Nanobody changes against a Fusarium protein domain

The target is a protein from the fungus Fusarium, listed only as "Chromosome 2, complete genome"; the chain shown may be one domain of it. The binder is a nanobody, a single antibody domain that makes contact mainly through three loops, CDR1, CDR2 and CDR3.

Target sequence: MAPSLDHVFTMRMYTSPAKAVVIPEAKGKNHRIIAFLTHGNIKGSGFEAELQPGGADWILRDPETNTGHLDVRVQFRNSEGHSFYIYFQGVLQIDDKWMEVFTGGPKARTLEFGENYWLSAPVLETSHPDFKWVERSEFVGELRWFIDEDGSVAVENAIYKVLPSSG
Starting binder sequence: QVQLQESGGGLVQAGGSLRLSCAASGSVSRIKSMDWDRQAPGKQRELVATINVFGDTKYADSVKGRFTISRDNAKNTVYLQMNSLKPEDTAVYYCNARSWDDDDKRVQYWGQGTQVTVSS

The predicted pose of the binder on its target:
């Protein structure tokens, strides 16, 4: 019997592809992409908070395999003063659908979760006494591009708590 | 705003070569991809070549192996080297840029086009 997954939070983190920093051939043949995550929210399990400034994804792209290696640190706070700190590494298949969104092409659209390989291993910390269980849990995340009705671009991360097999 | 200015078109004999240039000015730091399209009389505009901010390139099958797209980031200029030209390559060639405006909305900018005529 395998471990199971329980959805607990979804983050929506807006980014401006126009302002992304790109460093081609950073220390070799890989490319650095720095995507700033400027505003948004986290919601789930009865918790809600707003994304705070200073977060980004420091993606390293391997152009031979079109694999992106994620490196994200983000922080959320709500009006009651409760905070989440979330960081993750992950793996992204940079396919044509992903690139179309990043480059602002005419076929850019919201992707559904699972349309490409885009997964994360989030680690969570919180000041909220009722959510300290996140610090004693393992998680996986599934990500997608989200484009809202006004054309703004976000990355969504659906975060799942990993539950041990109980077999 | 981004302004694109094409140059390098003209009349050339079949088998000859031309190099087109597209100089970008204005808010160029937001450009993530540059394309060359062409439109022959009575035909639909077609993508010829594209280069993105990473240097990845793609080509239409009809020009692969004969045309090369390249970019000089210091000059904000994209080039299309066209070798082994055929009469079928006769068209107006347009440079365009895929970018994001000040409100983070997708936007595409077009040059005015440059004529390429390939004679038999």
């Amino acid at each position: 019997m395998a471990p199971s997954l329980d959805h607990v939070f979804t983050m929506r983190m807006y980014t401006s592809p126009a302002k992304a920093v790109v460093i081609p051939e950073a220390k070799g043949k890989n490319h650095r992409i720095i995507a700033f995550l400027t505003h948004g929210n986290i919601k789930g399990s009865g918790f809600e908070a707003e994304l705070q400034p200073g977060g980004a994804d420091w993606i390293l792209r391997d152009p031979e395999t079109n694999t992106g290696h994620l490196d994200v640190r983000v922080q959320f706070r709500n009006s009651e003063g409760h905070s989440f700190y979330i960081y993750f590494q992950g793996v992204l298949q940079i396919d044509d659908k992903w690139m179309e969104v990043f480059t602002g092409g005419p076929k850019a659209r919201t992707l559904e979760f699972g349309e490409n390989y885009w997964l994360s291993a989030p680690v969570l910390e919180t000041s909220h006494p009722d959510f300290k269980w996140v610090e004693r849990s393992e998680f996986v995340g599934e990500l997608r591009w989200f484009i809202d009705e006004d054309g703004s671009v976000a990355v969504e991360n659906a975060i799942y708590k990993v539950l041990p097999s109980s077999g | 705003q981004v302004q694109l200015q094409e140059s390098g078109g003209g009349l050339v004999q079949a088998g000859g070569s031309l190099r087109l240039s597209c100089a970008a000015s204005g808010s160029v730091s937001r450009i993530k991809s540059m394309d060359w399209d062409r439109q022959a009389p009575g035909k639909q505009r077609e993508l010829v070549a594209t280069i993105n901010v990473f240097g990845d390139t793609k080509y239409a099958d009809s020009v692969k192996g004969r045309f090369t797209i390249s970019r000089d980031n210091a000059k904000n200029t994209v080039y299309l080297q066209m070798n082994s030209l055929k009469p079928e390559d006769t068209a107006v060639y347009y440079c365009n840029a895929r970018s994001w405006d000040d409100d983070d909305k997708r936007v595409q900018y077009w040059g005015q086009g440059t004529q390429v005529t390939v004679s038999s």

Residues are counted sequentially along each chain shown, not by an antibody numbering scheme. The structures and binding effects described here are all computed; none has been measured.

The modelled site on the target combines a greasy patch (V22, I33, M99, F102), a stretch around S16, P17 and A18 with exposed backbone, and scattered charges (R61, D96, E100, D150). In the starting model, binder K32 in CDR1 reaches the target backbone at P17 and A18. In CDR2, binder F54 covers the greasy patch, while D56 and K58 form salt bridges with target R61 and D96. In CDR3, binder W100 lies against P17, A18, G104 and V153, and R106 sits over G104 and A108.

Each round changes the parent sequence, meaning the best design so far. A change is carried forward only if its round is predicted to improve on that parent.

1. The first round makes four changes, K32G/W100P/K105R/R106L. Together they are predicted to impair binding greatly, and the starting sequence remains the parent. In the parent, K32 hydrogen-bonds to the backbone of target P17 and A18, W100 packs on P17, A18, G104 and V153, K105 contacts D150, and R106 packs on G104 and A108. The variant has no reliably modelled placement, so its new contacts cannot be read. Glycine and proline supply far less side chain than lysine and tryptophan, which may contribute, but the four effects cannot be separated.

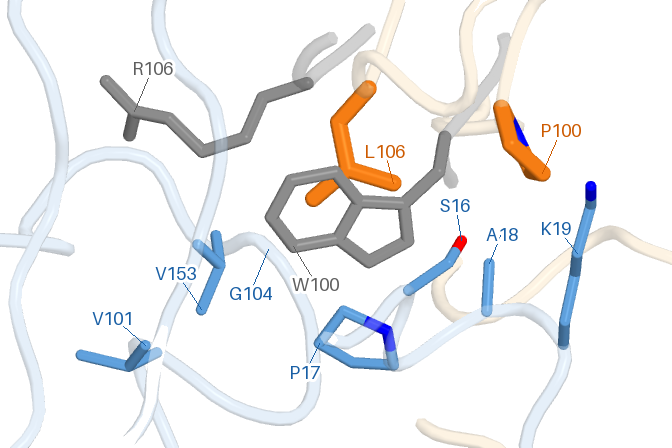
Close-up of W100P and R106L, with the old side chains in gray, the new ones in orange and target residues S16, P17, A18, K19, V101, G104 and V153 in blue. Throughout, dashed lines are the polar contacts of just the one model drawn; the text goes by what most predictions agree on, which may be fewer bonds.

2. This round makes the single change S29L, in CDR1. The predicted effect is neutral, and the parent sequence stays as it is. Binder S29 lies at the edge of the site, with only a marginal contact to target A18. L29 has no lasting contact with the target at all. A larger, greasier side chain probably has little to gain where there is no target surface within reach.

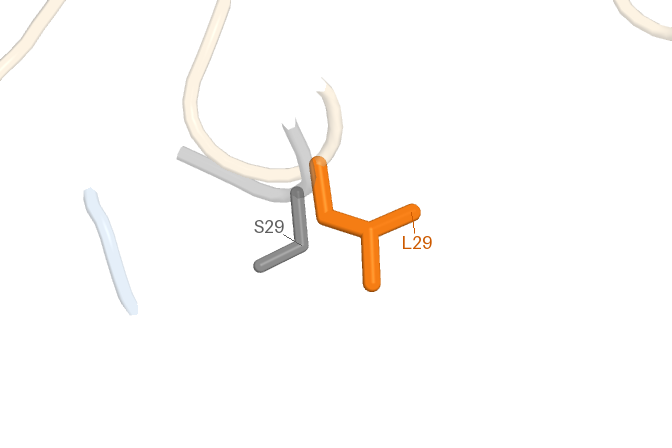
Close-up of S29L, where no target residue is close enough to be drawn.

3. Here K32R replaces one positively charged CDR1 residue with another. The change is predicted to improve binding, and R32 enters the parent sequence. K32 already hydrogen-bonds to the backbone of target P17 and A18 and packs on A18 and T103. R32 keeps all of this, adds a hydrogen bond to the backbone of A20, and also packs on F102. Arginine's larger polar end can support more hydrogen bonds than lysine's, which plausibly explains the gain. One feature runs the other way: binder R30 now sits near target K19, and the two carry like charges.

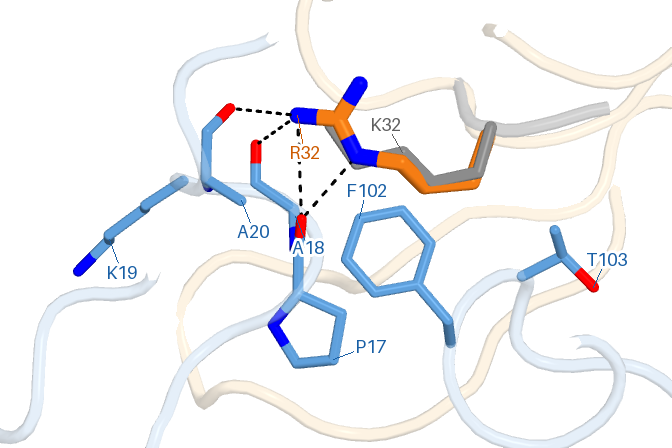
Close-up of K32R beside target residues P17, A18, K19, A20, F102 and T103.

4. Four changes are combined across the three loops: R32Y/F54L/D56F/D104E. The set is predicted to destabilize the complex severely, so the parent sequence is kept. In the parent, R32 bonds to the target backbone at P17, A18 and A20, F54 packs on V22, H31, I33, M99 and F102, D56 pairs with R61, and D104 hydrogen-bonds to S16. No dependable pose emerges for the variant. Phenylalanine at position 56 cannot form a salt bridge with R61, which is one likely cost, but this round cannot say how much each change matters.

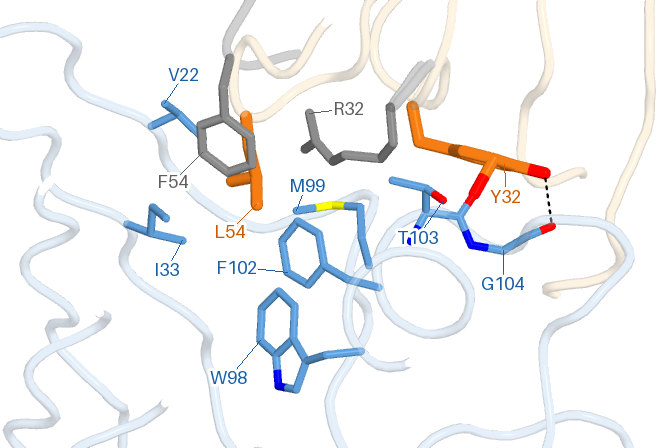
Close-up of F54L and R32Y, with target residues V22, I33, W98, M99, F102, T103 and G104.

5. W100L is made alone, in CDR3. The predicted effect is strongly negative, and W100 stays in the parent sequence. The tryptophan packs on target P17, A18, G104 and V153 and hydrogen-bonds to the backbone of F102. With leucine there, the binder is no longer placed with any confidence. Leucine is smaller and its side chain cannot hydrogen-bond, so it probably fails to replace either part of tryptophan's role. Because nothing else changes, the predicted loss belongs to this substitution.

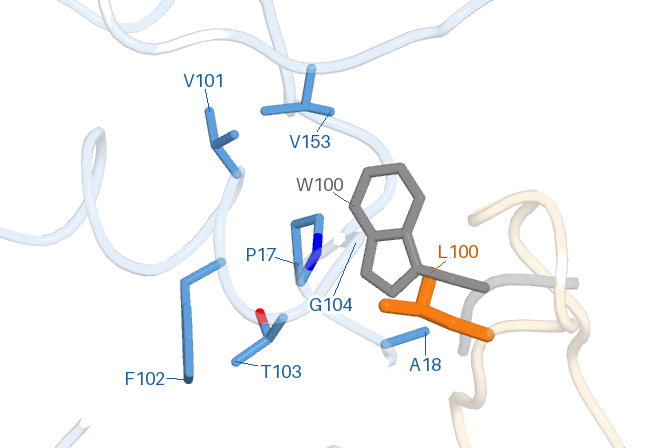
Close-up of W100L, with target residues P17, A18, V101, F102, T103, G104 and V153.

6. The changes are R30N/R32F/F54L/W100Y. Their combined predicted effect is about neutral, and the parent sequence does not change. N30 still packs on target A18, without the like charge near K19. F32 gives up R32's backbone hydrogen bonds but packs on P17, F102 and T103. L54 touches I33, M99 and R61, a narrower set than F54 has, and Y100 packs on P17 and G104 while bonding to the backbone of V101. Elsewhere, binder D104 gains packing on P17 and a hydrogen bond to the backbone of A18, while S33 loses T103. Gains and losses may roughly cancel; the round does not show that any one of these changes is harmless alone.

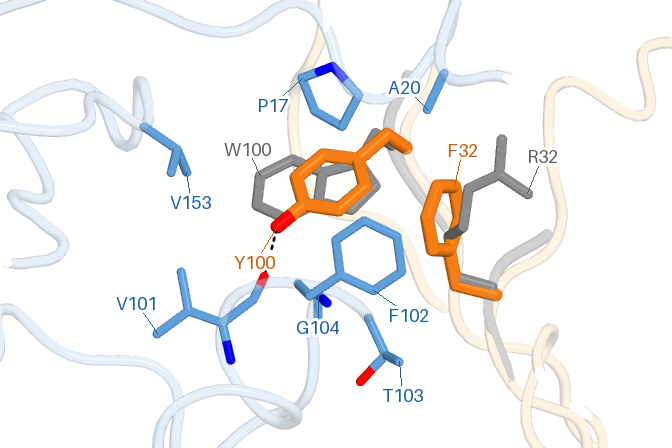
Close-up of W100Y and R32F, with target residues P17, A20, V101, F102, T103, G104 and V153.

7. This round brings together F54K/D56R in CDR2 and D104S/R106K in CDR3. It is predicted to impair binding by a wide margin, leaving the parent sequence in place. F54 covers the greasy patch, D56 pairs with target R61, D104 bonds to S16, and R106 packs on G104 and A108 and bonds to the backbone of G105. The variant's pose is too uncertain to show what replaces these contacts. D56R would set a positive charge where the parent has a negative one facing R61, so repulsion is a reasonable suspect, though not an isolated one.

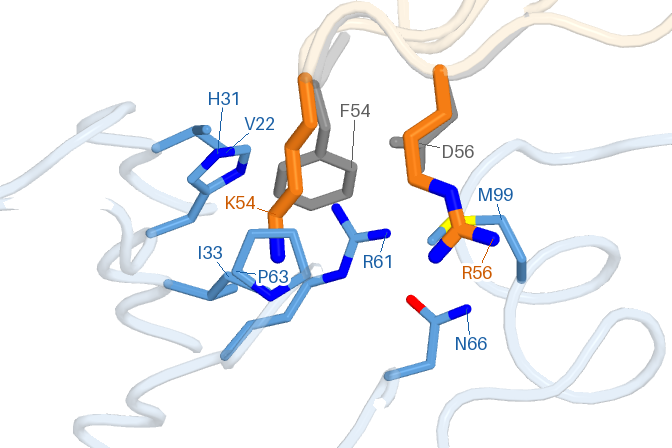
Close-up of F54K and D56R, with the variant laid onto the earlier design's pose and target residues V22, H31, I33, R61, P63, N66 and M99 shown.

8. S33T adds one methyl group in CDR1. It is predicted to destabilize the complex, and S33 remains in the parent sequence. S33 packs on target T103, whereas T33 makes only a faint contact there. The surroundings shift too: binder R32 loses F102, while F54 gains R61 and W100 gains T103. The extra bulk may fit poorly beside T103, but with contacts both gained and lost, the model explains the result only in part.

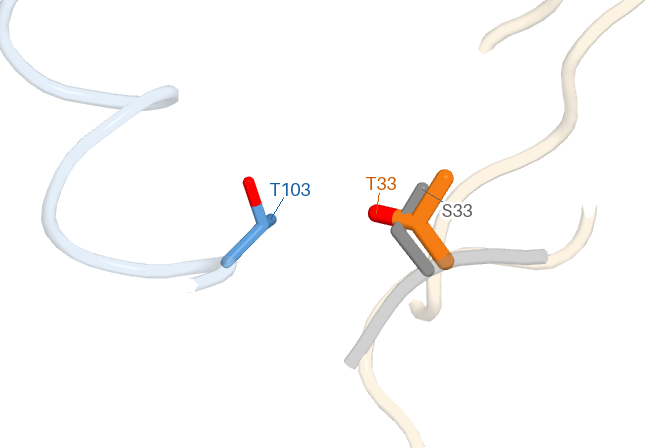
Close-up of S33T beside target residue T103.

9. R30K swaps one positive side chain for another in CDR1. No meaningful difference is predicted, so the parent sequence stands. R30 packs on target A18 and sits near K19, which has the same charge. K30 keeps the A18 packing, and the close approach to K19 is no longer seen. Since charge and main contact are both preserved, a neutral result is unsurprising.

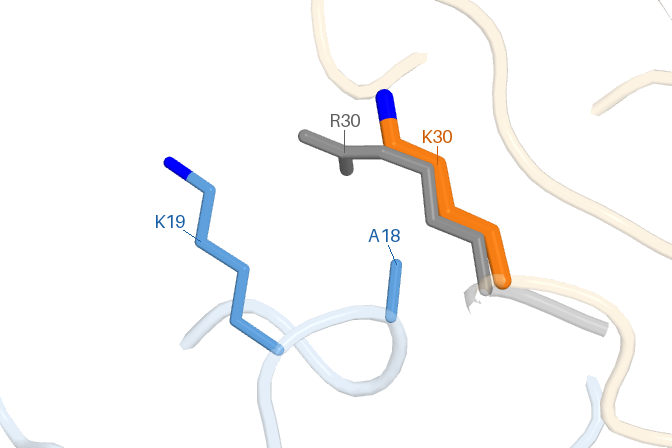
Close-up of R30K beside target residues A18 and K19.

10. D56Y is a single change in CDR2. It is predicted to impair binding severely, and D56 is retained. In the parent sequence this aspartate forms a salt bridge with target R61. The tyrosine variant has no trustworthy pose, so any new contact is unknown. Tyrosine is bulkier and lacks the negative charge, and losing the partner for R61 is a likely part of the cost.

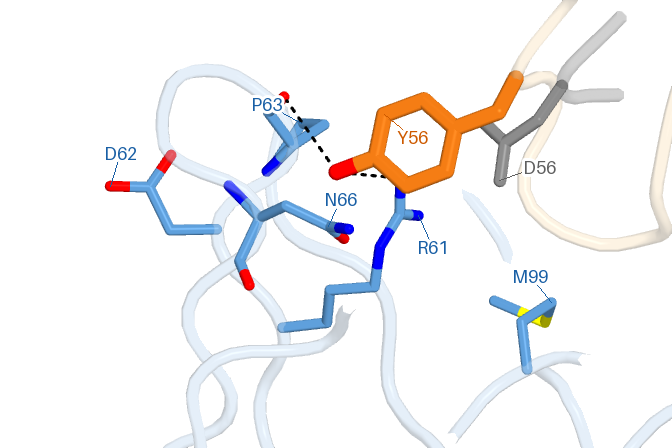
Close-up of D56Y, with target residues R61, D62, P63, N66 and M99.

11. R32V replaces the CDR1 arginine with a small greasy residue. The predicted effect is strongly negative, and the parent sequence keeps R32. V32 still packs on target A18 and T103, but the packing on F102 and the hydrogen bonds to the backbone of P17, A18 and A20 are gone. Contacts also disappear further away: binder V53 leaves V22, F54 leaves H31, and R106 leaves A108. Valine has no polar group to satisfy the exposed backbone, which probably underlies much of the loss.

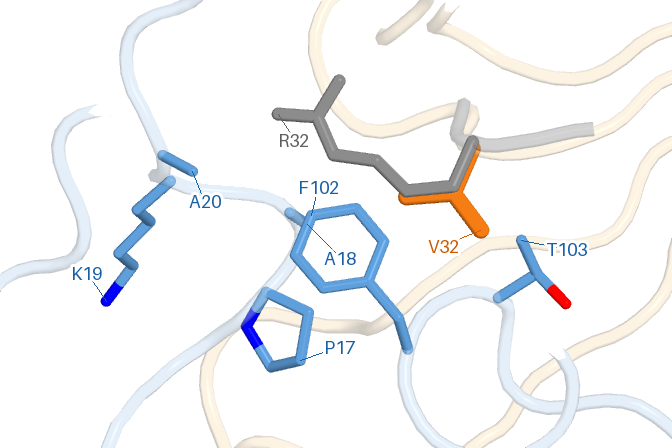
Close-up of R32V, with target residues P17, A18, K19, A20, F102 and T103.

12. R32I tests a slightly larger greasy residue at the same position. It too is predicted to impair binding, plainly but less than valine does, and R32 stays. I32 packs on target P17, A18, F102 and T103, a fuller set than V32 reaches. It still makes none of arginine's backbone hydrogen bonds, and binder V53 and F54 again lose V22 and H31. The added bulk may recover some packing without replacing the polar contacts.

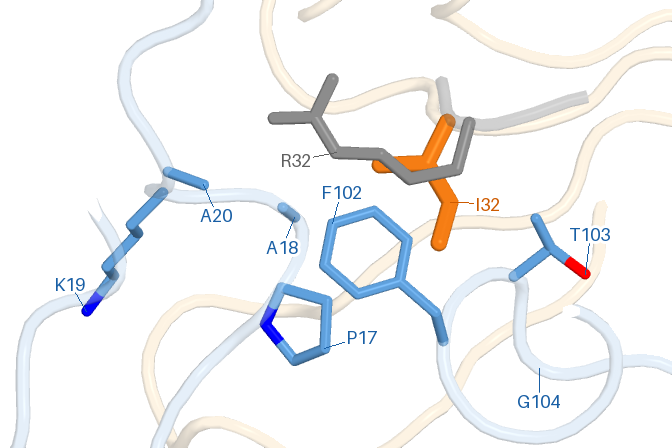
Close-up of R32I, with target residues P17, A18, K19, A20, F102, T103 and G104.

13. F54H is made alone in CDR2. It is predicted to destabilize the complex greatly, so F54 remains in the parent sequence. The phenylalanine packs on target V22, H31, I33, M99 and F102. With histidine, the model gives no pose worth interpreting. Histidine is also aromatic, but it is more polar, and that probably suits this mostly greasy pocket badly.

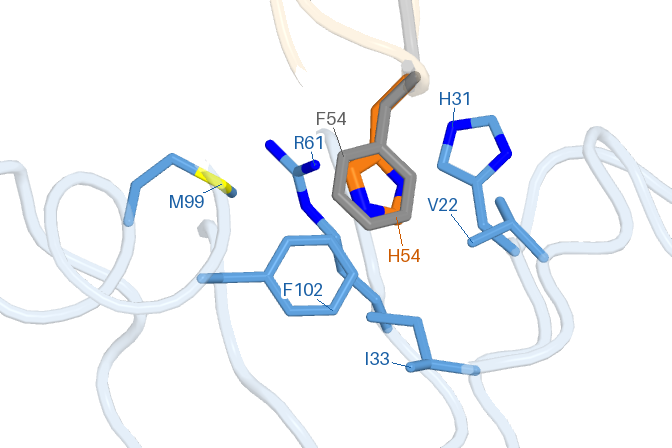
Close-up of F54H, with target residues V22, H31, I33, R61, M99 and F102.

14. The changes are R30G in CDR1 and R98N/D102E/K105R in CDR3. Together they are predicted to improve binding, and all four enter the parent sequence. The contacts do not readily explain this. G30 leaves the target surface, N98 keeps packing on G105 but loses the salt bridge with E100, E102 touches nothing lasting, and R105 has only weak contact with D150 and S152. Binder R32 also loses its bonds to A20 and its packing on A18 and F102. In return, D104 packs on P17 and hydrogen-bonds to the backbone of A18, but the same gain accompanies a neutral result in round 6. The credit belongs to the set, not to any one member.

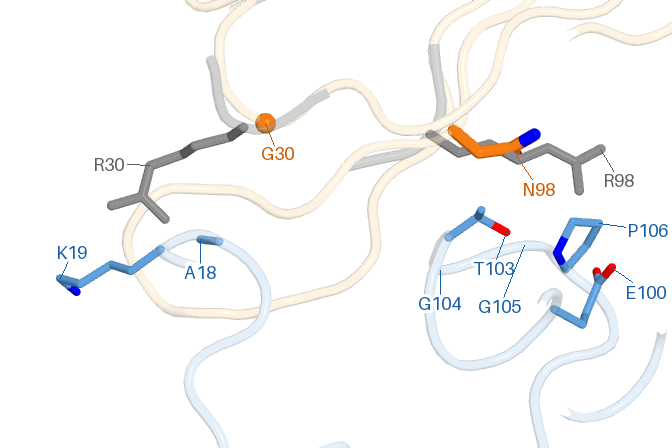
Close-up of R98N and R30G, with target residues A18, K19, E100, T103, G104, G105 and P106.

15. This round combines F54Y/D56E/W100Y/D101P. The predicted effect is strongly negative, and the parent sequence is unchanged. Three of the four replaced residues are well engaged: F54 with the greasy patch, D56 with target R61, and W100 with P17, A18, T103, G104, V153 and the backbone of F102. D101 only grazes A18. The variant cannot be placed reliably. Most of these swaps keep the general chemistry, so the contacts alone do not identify which is costly.

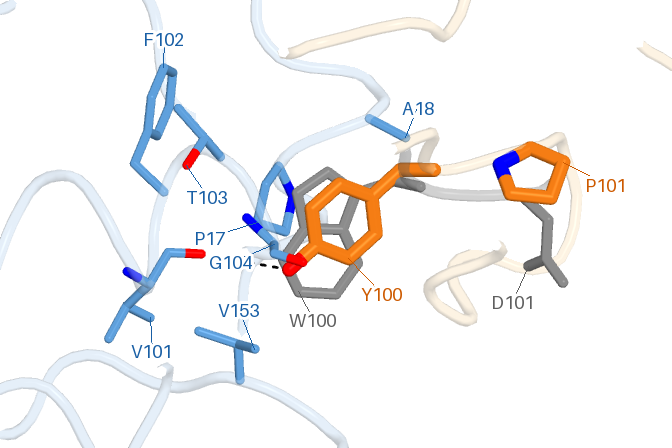
Close-up of W100Y and D101P, with target residues P17, A18, V101, F102, T103, G104 and V153.

16. The four changes are F54W/N98H/R105S/R106K. They are predicted to impair binding heavily, and none is carried forward. F54 fills the greasy patch, N98 packs on target G105, R105 is barely engaged, and R106 packs on G104 and A108 while bonding to the backbone of G105. No convincing pose is found for the variant. Tryptophan may be too large for the space F54 occupies, but the other three changes could equally contribute.

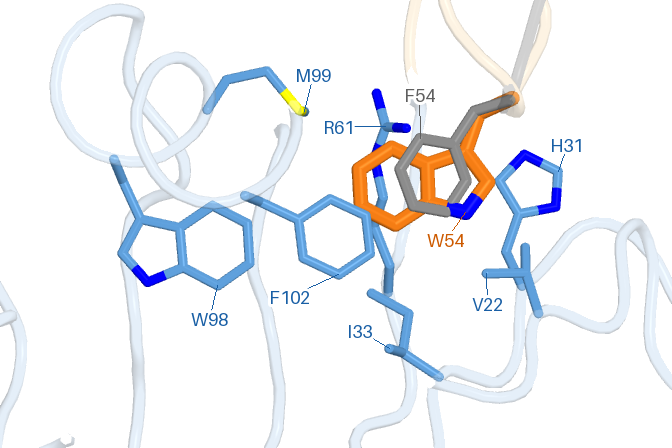
Close-up of F54W, with target residues V22, H31, I33, R61, W98, M99 and F102.

17. This round makes the changes R32L/V53A/W100I/R106Q. The set is predicted to destabilize the complex strongly, and the parent sequence stands. R32 bonds to the backbone of target P17 and A18, V53 lightly touches V22, P24 and F102, W100 spans P17 to V153, and R106 covers G104 and A108. The pose becomes unreliable. Leucine and isoleucine cannot supply the side-chain hydrogen bonds of the residues they replace, a probable but unseparated part of the loss.

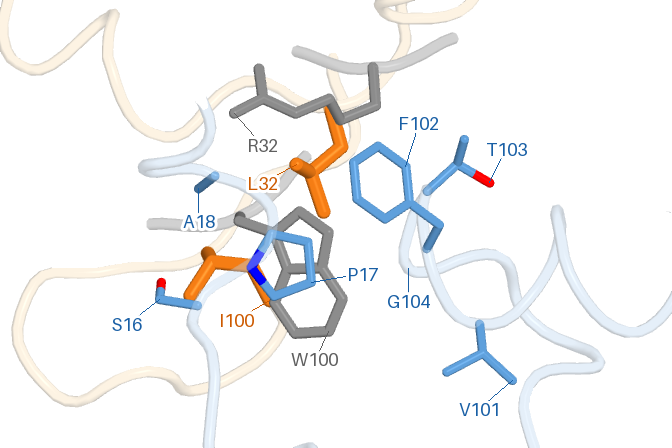
Close-up of R32L and W100I, with target residues S16, P17, A18, V101, F102, T103 and G104.

The best design overall is the parent sequence from round 14. It differs from the start by R30G/K32R/R98N/D102E/K105R and is predicted to bind far better, though its modelled interface is only moderately confident.

Final binder sequence: QVQLQESGGGLVQAGGSLRLSCAASGSVSGIRSMDWDRQAPGKQRELVATINVFGDTKYADSVKGRFTISRDNAKNTVYLQMNSLKPEDTAVYYCNANSWDEDDRRVQYWGQGTQVTVSS

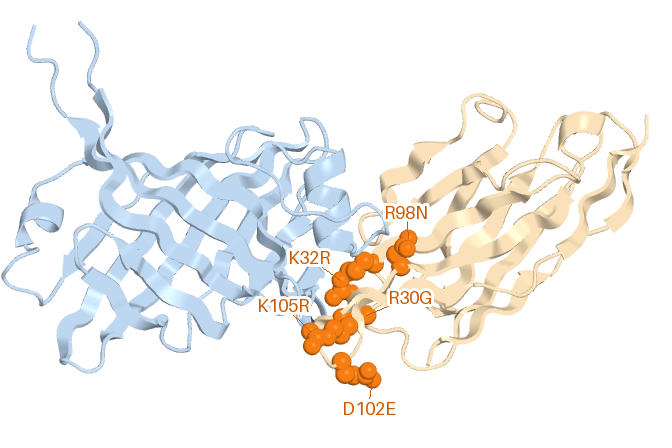
The whole final complex, with the target in pale blue, the binder in pale orange, and the side chains that differ from the start as orange spheres.

For this target, the predictions favor an arginine at binder position 32, where it can hydrogen-bond to the backbone of target P17 and A18. Valine and isoleucine alone are both predicted to be worse; phenylalanine is tolerated only within the neutral set of round 6.

Position 54 calls for a greasy side chain of about phenylalanine's size over V22, I33, M99 and F102. Histidine alone is strongly disfavored, and lysine, tyrosine and tryptophan appear only in sets that do badly. Leucine gives mixed results in combination.

Position 56 favors aspartate opposite target R61. Tyrosine alone is costly, and no set that replaces this aspartate does well. K58 pairs with D96 but is never varied, so its importance is untested.

Position 100 favors tryptophan, for both its broad packing and its hydrogen bond to the backbone of F102. Leucine alone is strongly disfavored, while tyrosine appears in one neutral set and one poor one. Serine at 33 is preferred to threonine.

Keeping D104 near S16 and R106 over G104 and A108 looks prudent, but the evidence is indirect, since both are changed only alongside other residues. The edges are more forgiving: position 29 accepts leucine, position 30 accepts lysine, and glycine at 30 belongs to the favored set. The main things to avoid are losing the polar reach at 32, the greasy fit at 54, the negative charge at 56 or the large aromatic at 100.